# Minibinder against deoxyribodipyrimidine photo-lyase

## The starting design and how it sits

The target is deoxyribodipyrimidine photo-lyase from Pseudomonadota, shown here as a chain that may be only one domain of the protein. Enzymes of this family use light to repair UV-damaged DNA.

Target sequence: MKPLQLVWFKRDLRVYDHGALAEAARRGPVLPLYIAEPEYWSQPDASGRHWAFIAECLGELRTDLAALGQPLVIRVGEAVPVLGELLNRLPIQAVWSHEETGNGWTYARDIAVGDLLRTRGIPLH

The binder is a small protein of 66 residues, with three helices joined by loops.

Starting design: PSFNEIFASVFKKYDESVKKVKNGEITEEEFVEENVKLFAEHSDIFEVDKPEKYFKKSYKRYKKSR

The predicted pose of the binder on its target:
């Protein structure tokens, strides 16, 4: 059994294209992941928060992934603990993510995720 | 109800409970119990690791934000 390719879908789902997903799928079975981060939405400068809009985007993504046989996993929590737990439980070979426009909170979060992955020896694409 | 309706409804209710924390209208025990129940009702969509611990941490964070 091949190790998993974790494809991390971040907050701005509109900018994802199929290229990273297709490349991850060529390397092994894919674990598509969305992390709902309620702390992000409590930040003062998160003015674009629209749960109805996010739900619509996730619904479309979930449908697309189901058609590929790759059901979307949705977790609620902070990104570092969620990813750390998945890395402990599953044979994840690499994490794939798309760069997105964010704020200071998302920037700090992305640095912390990078540090986690580097410490665990997991490449981030 | 559809996935979209459930997702949006759950996070709208969560946001309302966060407003209660910020306004001093809810205790830690009430906030934790309400949200553990809310997300457990939709466990086919959402997975929350150690939900009591997570929502206790969230309460303390939101109480401090004002």
């Amino acid at each position: 059994m091949k190790p998993l390719q974790l494809v991390w879908f971040k907050r701005d789902l509109r900018v994802y294209d199929h290229g990273a997903l297709a490349e991850a799928a060529r390397r092994g079975p894919v674990l598509p992941l969305y992390i709902a981060e309620p702390e992000y939405w409590s930040q003062p400068d998160a003015s674009g928060r629209h749960w109805a809009f996010i739900a619509e985007c996730l619904g479309e993504l979930r449908t697309d992934l189901a058609a590929l046989g790759q059901p979307l996993v949705i977790r609620v929590g902070e990104a570092v603990p969620v990813l750390g737990e998945l890395l402990n439980r599953l044979p994840i070979q690499a994490v794939w993510s798309h760069e997105e426009t964010g704020n200071g909170w998302t920037y700090a979060r992305d640095i912390a995720v990078g540090d986690l992955l580097r410490t665990r020896g997991i490449p981030l694409h | 109800p559809s996935f979209n309706e459930i997702f949006a409804s759950v996070f709208k209710k969560y946001d309302e409970s966060v407003k209660k924390v910020k306004n001093g209208e809810i205790t830690e025990e009430e906030f934790v119990e309400e949200n553990v129940k809310l997300f457990a009702e939709h466990s086919d969509i959402f997975e929350v690791d150690k939900p009591e611990k997570y929502f206790k941490k969230s309460y303390k964070r939101y109480k401090k934000s004002r």

Both the structures and the binding outcomes on this page are computed predictions; nothing here has been measured. The starting design has no reliable predicted placement on the target, so contacts for its residues cannot be read. Each candidate below changes one or two residues of the running best, which at first is this starting design.

## The loop after helix 2, and the helices beside it

The first candidate puts asparagine in place of Ile45, at the end of helix 2, and glutamine in place of Phe46, in the loop that follows. Neither old residue has a readable contact. Assessed with both substitutions, the binder is predicted to underperform the running best, which stays unchanged. The new residues have no dependable placement either. Two greasy side chains become polar, and that loss of hydrophobic character may be the cause, though the pair cannot be separated.

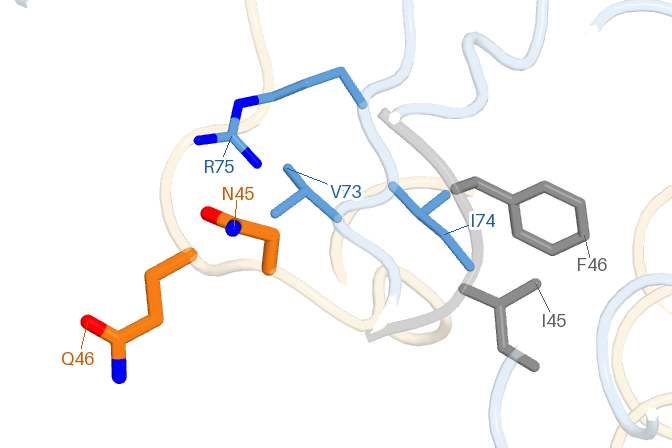
Asparagine in place of Ile45 and glutamine in place of Phe46, with the old side chains gray, the new ones orange, and target residues Val73, Ile74 and Arg75 blue; the old binder is laid onto the new pose. Each close-up shows one of several predicted models, with close polar atoms joined by dashes; some don't hold up in repeat predictions, and the text doesn't count them.

The next candidate works on helix 1, with tyrosine in place of both Phe3 and Phe7. The contacts of these phenylalanines are equally unreadable. The double-tyrosine variant should bind the target less tightly than the running best, so it is dropped. No reliable contacts appear for the tyrosines. Each substitution adds a polar hydroxyl to an aromatic ring, which may be unwelcome at one or both positions.

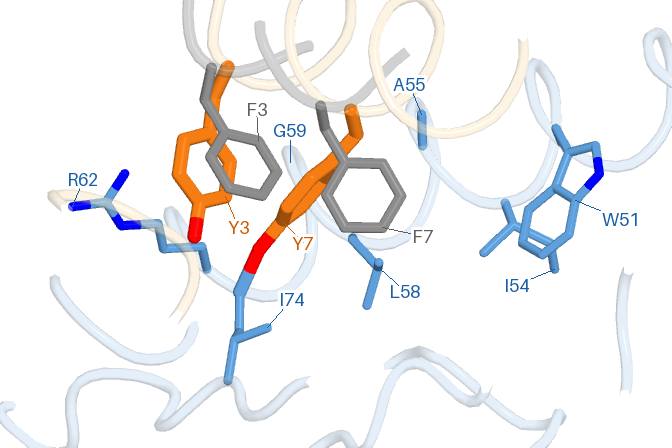
Tyrosine in place of Phe3 and Phe7, near target residues Trp51, Ile54, Ala55, Leu58, Gly59, Arg62 and Ile74.

Another candidate combines tyrosine in place of Phe46 with glutamate in place of Tyr54, on helix 3. Again, the old residues offer no readable contacts. Against the running best, this pair likely loses on binding, and the starting design is kept. The new residues have no confident placement. Glutamate swaps an aromatic ring for a negative charge, a plausible source of trouble, but the tyrosine could be contributing too.

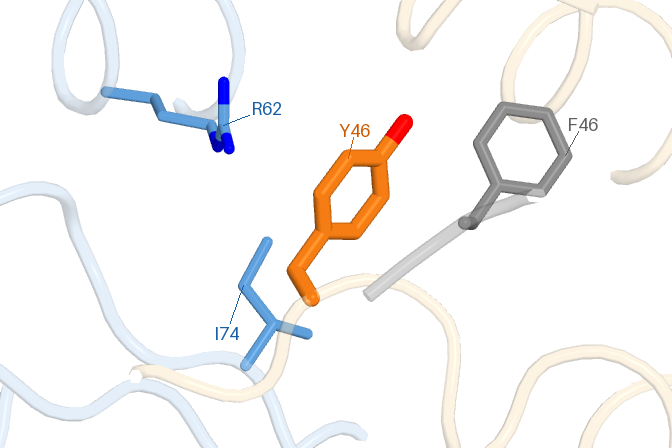
Tyrosine in place of Phe46, near target residues Arg62 and Ile74, with the old binder laid onto the new pose.

Position 54 is then changed alone, with phenylalanine in place of Tyr54, whose own contacts remain unresolved. Owing to this substitution, the predicted complex neither strengthens nor weakens noticeably, and the running best stays as it was. Phe54 is modelled against the target's Pro38 and Gly77. The aromatic ring seems to matter more here than the hydroxyl.

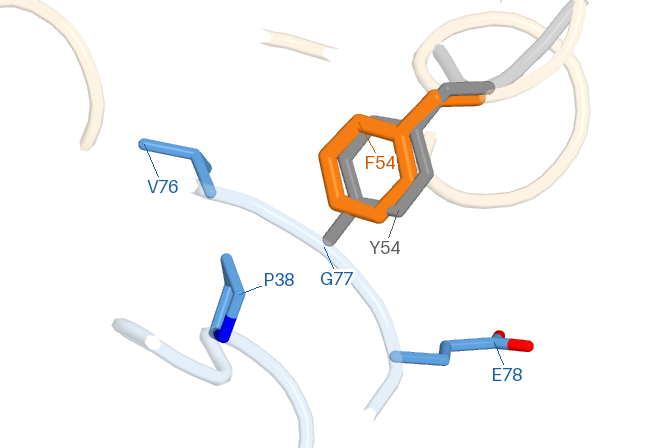
Phenylalanine in place of Tyr54, near target residues Pro38, Val76, Gly77 and Glu78.

Back on helix 1, a candidate carries isoleucine in place of Tyr14, a residue with no readable contact at this stage. The binder bearing Ile14 is predicted to underperform the running best and is not carried forward. Its contacts cannot be read either. Isoleucine lacks both the ring and the hydroxyl of tyrosine, and either loss could explain the result.

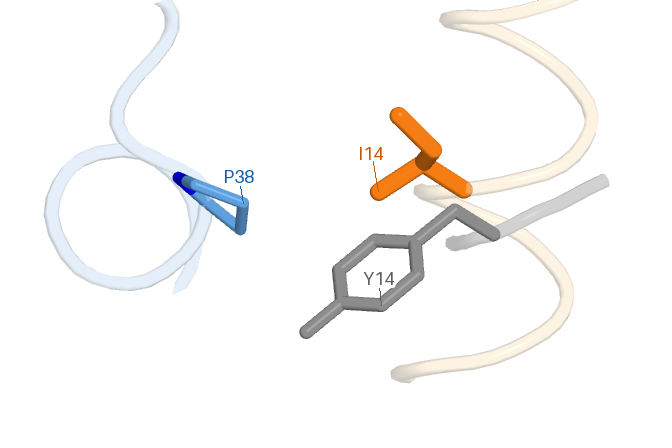
Isoleucine in place of Tyr14, near target residue Pro38.

On helix 3, valine takes the place of Arg61, again with no old contact to describe. Assessed with Val61, the binder is predicted to perform like the running best, which is retained. Valine has no dependable contact, so the models do not show why losing a positive charge costs so little here.

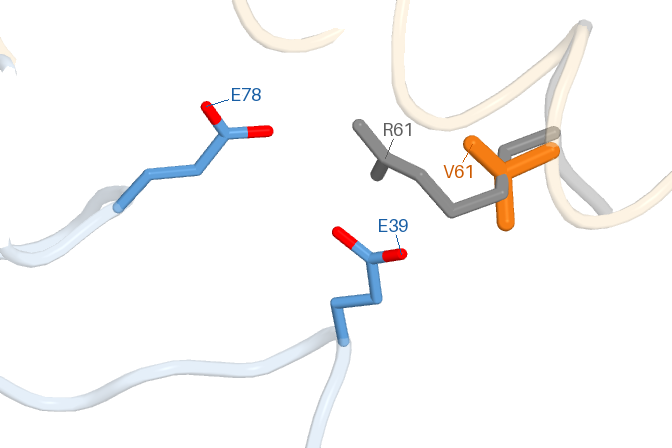
Valine in place of Arg61, near target residues Glu39 and Glu78.

Helix 1 returns with threonine in place of Phe7, whose contacts are still unknown. The Thr7 variant should bind the target less tightly than the running best, and it is set aside. Thr7 has no readable contact. A small, partly polar side chain replaces a large aromatic one, so lost hydrophobic bulk is the likely reason.

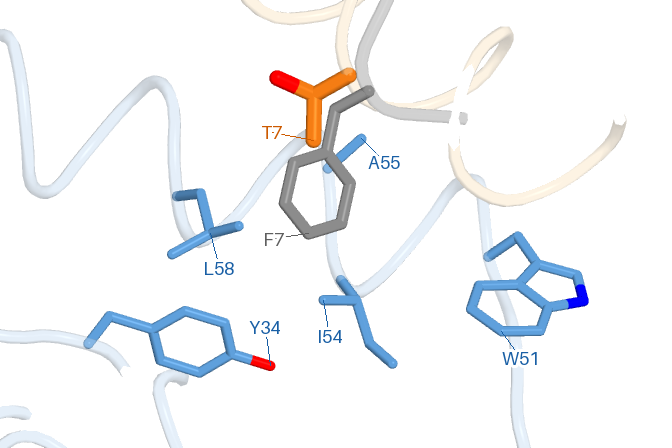
Threonine in place of Phe7, near target residues Tyr34, Trp51, Ile54, Ala55 and Leu58.

The next candidate pairs isoleucine in place of Glu47, in the loop after helix 2, with phenylalanine in place of Tyr59 on helix 3. Neither old residue has a resolved contact. Against the running best, this pair likely ties on binding, so the starting design remains the reference. No confident contacts emerge, and two opposing effects could be hidden in the tie.

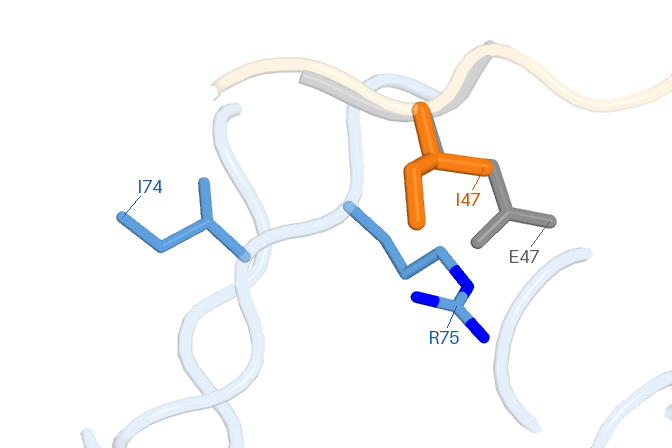
Isoleucine in place of Glu47, near target residues Ile74 and Arg75.

## The end of helix 2 and its neighbors

Here leucine takes the place of Ile45, which has no readable contact in the starting design. Owing to this single substitution, the predicted complex strengthens greatly, and the Leu45 design becomes the running best. Leu45 only grazes the target's Arg62 and Ile74. Such light contact does not account for so large a gain between two hydrophobic residues of the same size.

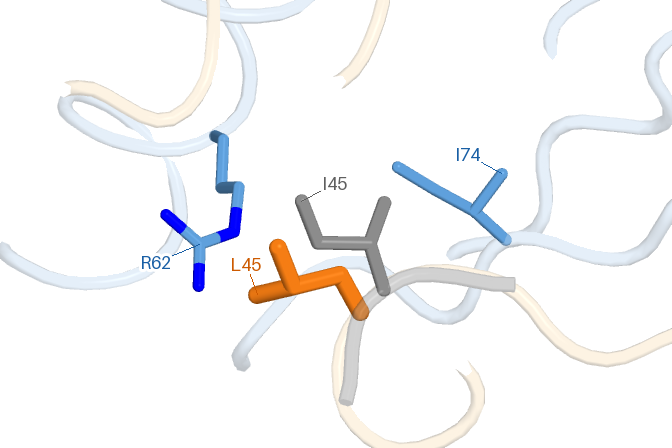
Leucine in place of Ile45, near target residues Arg62 and Ile74.

The contacts of the running best can now be read. The next candidate has leucine in place of Phe3, which lies against the target's Leu58, Gly59, Arg62 and Ile74, and tyrosine in place of Phe46, which covers the target's Ile74 and Val76. The binder bearing both is predicted to fall far short of the running best, so Leu45 alone carries on. Neither new residue has a reliable placement. Losing an aromatic ring at position 3 and adding a hydroxyl at position 46 may both hurt.

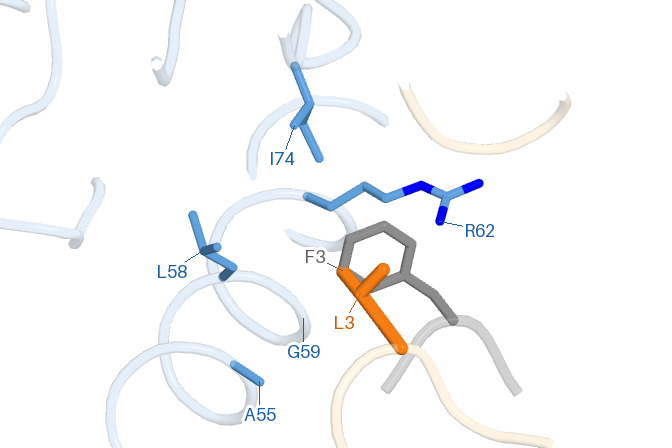
Leucine in place of Phe3, near target residues Ala55, Leu58, Gly59, Arg62 and Ile74.

Another candidate puts asparagine in place of Lys12, which has no steady contact with the target, and threonine in place of Glu47. The backbone of Glu47 hydrogen-bonds with the backbones of the target's Ile74 and Val76, while its side chain lies on the target's Arg75 and forms a salt bridge with it. Assessed with both substitutions, the binder is predicted to outperform the running best and replaces it. Asn12 lightly touches the target's Trp51. Thr47 keeps the backbone bonds and the contact with Arg75 but gives up the salt bridge, so that charge pair appears dispensable; which substitution helps is unresolved.

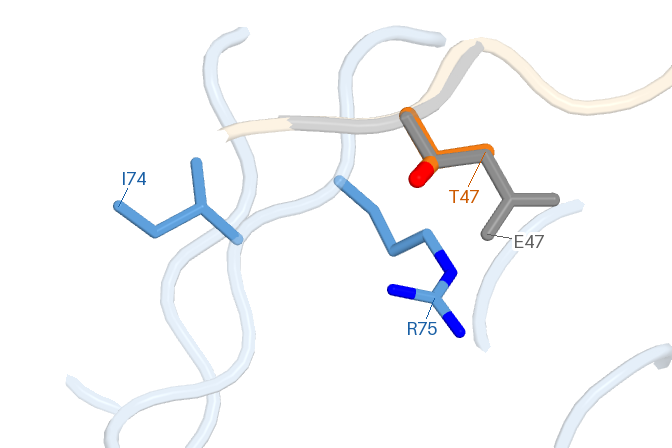
Threonine in place of Glu47, near target residues Ile74 and Arg75.

## Helix 1 and the strand-facing loop

This candidate has leucine in place of Asp15, which hydrogen-bonds to the target's Trp51, and glutamate in place of Arg61, which forms salt bridges with the target's Glu39 and Glu78. The double variant should bind the target far less tightly than the running best, and it is rejected. Neither new residue can be placed with confidence. Glutamate would bring a negative charge toward two others, a likely penalty, although the leucine may share the blame.

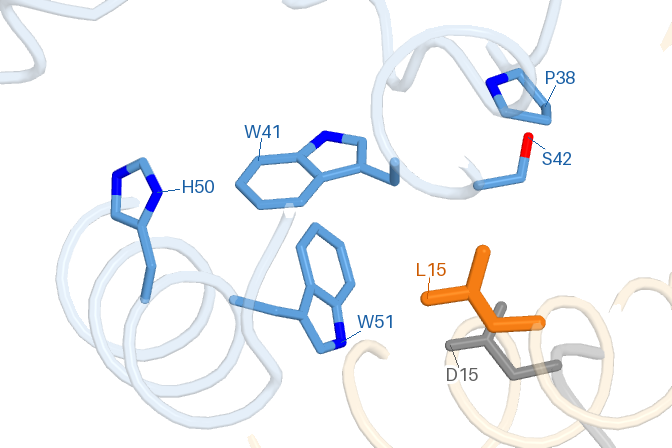
Leucine in place of Asp15, near target residues Pro38, Trp41, Ser42, His50 and Trp51.

Leucine is next placed at position 4, replacing Asn4, which sits against the target's Ala55. Against the running best, Leu4 likely loses on binding by a wide margin, so Asn4 stays. Leu4 still meets Ala55 and also reaches the target's Glu56. The contacts therefore do not explain the drop, though a greasy side chain beside a charged one may be a poor match.

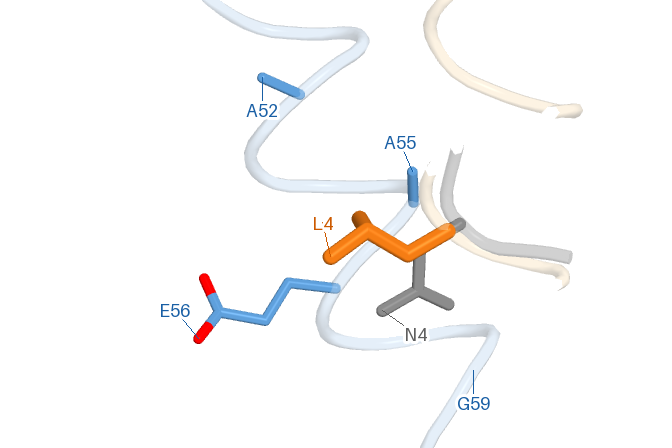
Leucine in place of Asn4, near target residues Ala52, Ala55, Glu56 and Gly59.

In the loop, glycine takes the place of Thr47, whose side chain lies on the target's Arg75 while its backbone bonds with Ile74 and Val76. Owing to Gly47, the predicted complex weakens, and the running best keeps its threonine. The backbone bonds survive, but the contact with Arg75 disappears. The missing side chain is the likely reason.

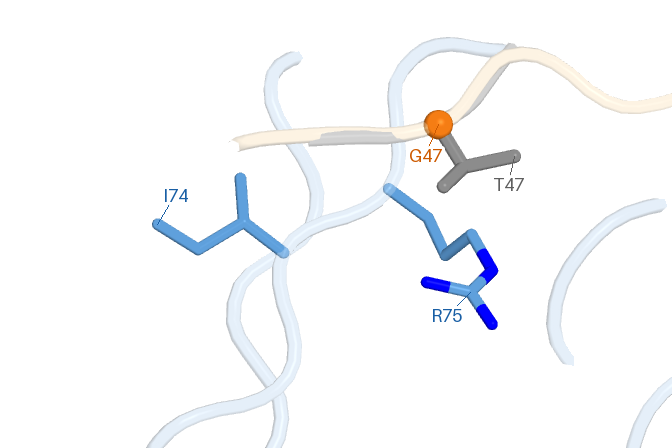
Glycine in place of Thr47, near target residues Ile74 and Arg75.

Two neighbors on helix 1 change together: phenylalanine in place of Tyr14, which rests on the target's Pro38, and threonine in place of Asp15, the partner of the target's Trp51. The binder bearing both is predicted to underperform the running best by a large margin and is discarded. Neither new residue has a trustworthy contact. Lost polar groups at one or both positions may be responsible.

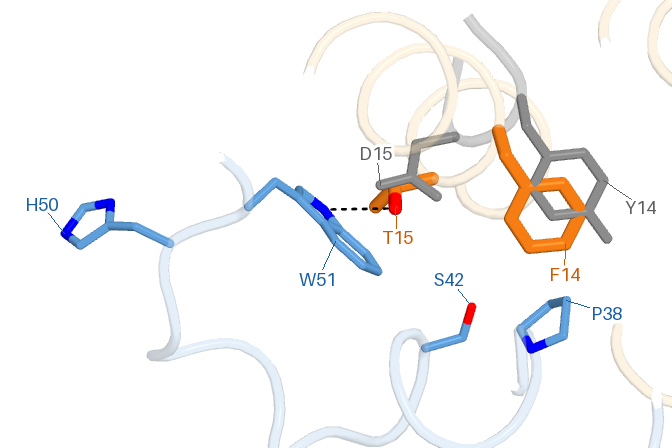
Phenylalanine in place of Tyr14 and threonine in place of Asp15, near target residues Pro38, Ser42, His50 and Trp51.

The next candidate restores isoleucine in place of Leu45, which grazes the target's Arg62 and Ile74, and puts leucine in place of Thr47, which covers Arg75. Assessed together, these substitutions leave the binder predicted to be far worse than the running best, which is unchanged. Ile45 touches only Ile74, while Leu47 keeps all the contacts listed for threonine. Elsewhere, the binder's Asp49 loses its salt bridge with the target's Arg75, and that lost charge pairing may contribute.

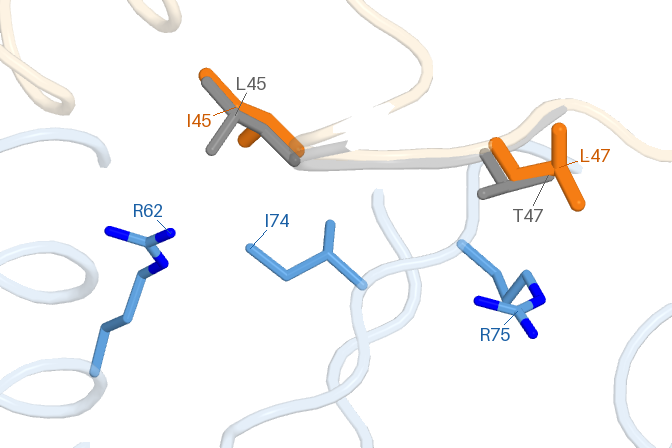
Leucine in place of Thr47 and isoleucine in place of Leu45, near target residues Arg62, Ile74 and Arg75.

On helix 1, isoleucine takes the place of Phe11, which packs against the target's Ala36, Trp51 and Val76. The Ile11 variant should bind the target far less tightly than the running best, so Phe11 remains. Ile11 has no reliable placement. The loss of a broad aromatic ring from a hydrophobic patch is the likely reason.

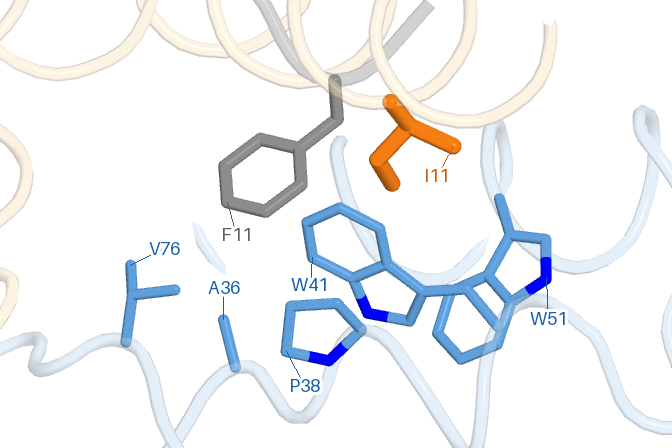
Isoleucine in place of Phe11, near target residues Ala36, Pro38, Trp41, Trp51 and Val76.

## The two loops

This candidate has aspartate in place of Gly24, in the loop between helices 1 and 2 and without steady target contact, and histidine in place of Asp49, which forms a salt bridge with the target's Arg75. Against the running best, the pair likely wins on binding and is carried forward. Asp24 still makes no steady contact. His49 lies against the target's Pro81, Val82 and Glu85, hydrogen-bonds to Glu85, and pairs through its backbone with Val76. These new contacts may outweigh the lost salt bridge, but the share owed to Asp24 is unknown.

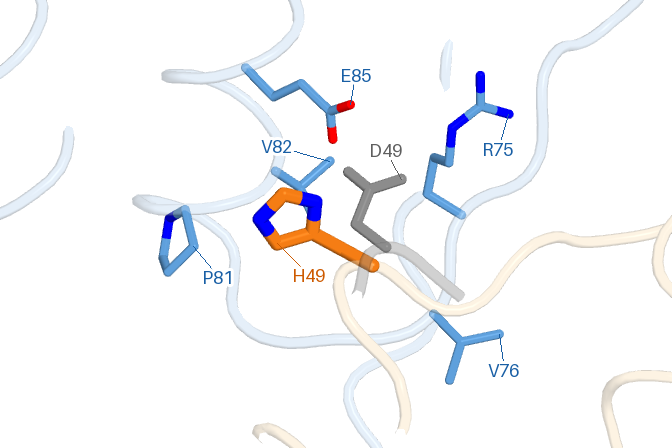
Histidine in place of Asp49, near target residues Arg75, Val76, Pro81, Val82 and Glu85.

## The final design

The overall best is this last running best, with Asn12, Asp24, Leu45, Thr47 and His49. It is predicted to bind far better than the starting design, in a confident pose.

Final design: PSFNEIFASVFNKYDESVKKVKNDEITEEEFVEENVKLFAEHSDLFTVHKPEKYFKKSYKRYKKSR

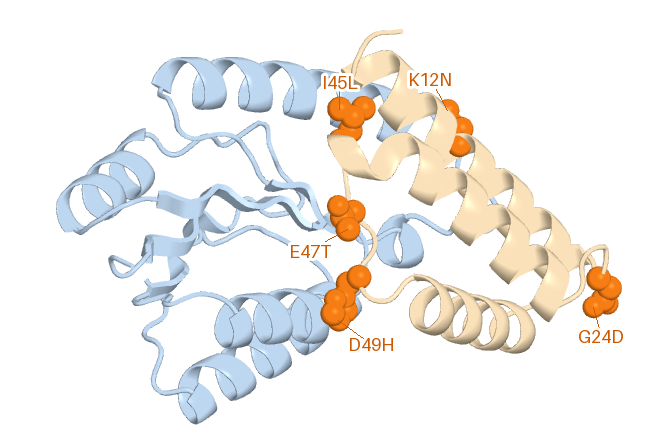
The whole final complex, with the target pale blue, the binder pale orange, and the side chains that differ from the start shown as orange spheres.

## What this target wants from a binder

The predictions favor an aromatic face on helix 1. Phe3, Phe7 and Phe11 cover a largely hydrophobic surface that includes the target's Trp51, Ala55, Leu58 and Ile74. Smaller replacements at positions 7 and 11 lose when tested alone; the evidence at position 3 comes only from pairs. Asn4 is best left polar, since leucine does much worse there. Tyr14 is preferred over isoleucine, while the value of its hydroxyl and of Asp15 is less certain, because those tests were combined.

At the end of helix 2, leucine is strongly favored over isoleucine at position 45, for reasons the contacts do not reveal. In the loop that follows, the backbone pairs with the target's Ile74 and Val76. Phe46 adds hydrophobic cover, and every candidate that replaces it loses, though always alongside another substitution. Position 47 wants a side chain over the target's Arg75: threonine serves better than glycine, and a negative charge is not essential. His49 looks promising beside Glu85.

On helix 3, an aromatic residue suits position 54, next to the target's Pro38 and Gly77. Positive charges at Lys57 and Arg61 face the acidic Glu78, and Arg61 also meets Glu39. Lys57 is untested, and valine at position 61 ties in the starting design, so the safer lesson is to avoid negative charge there rather than to insist on arginine.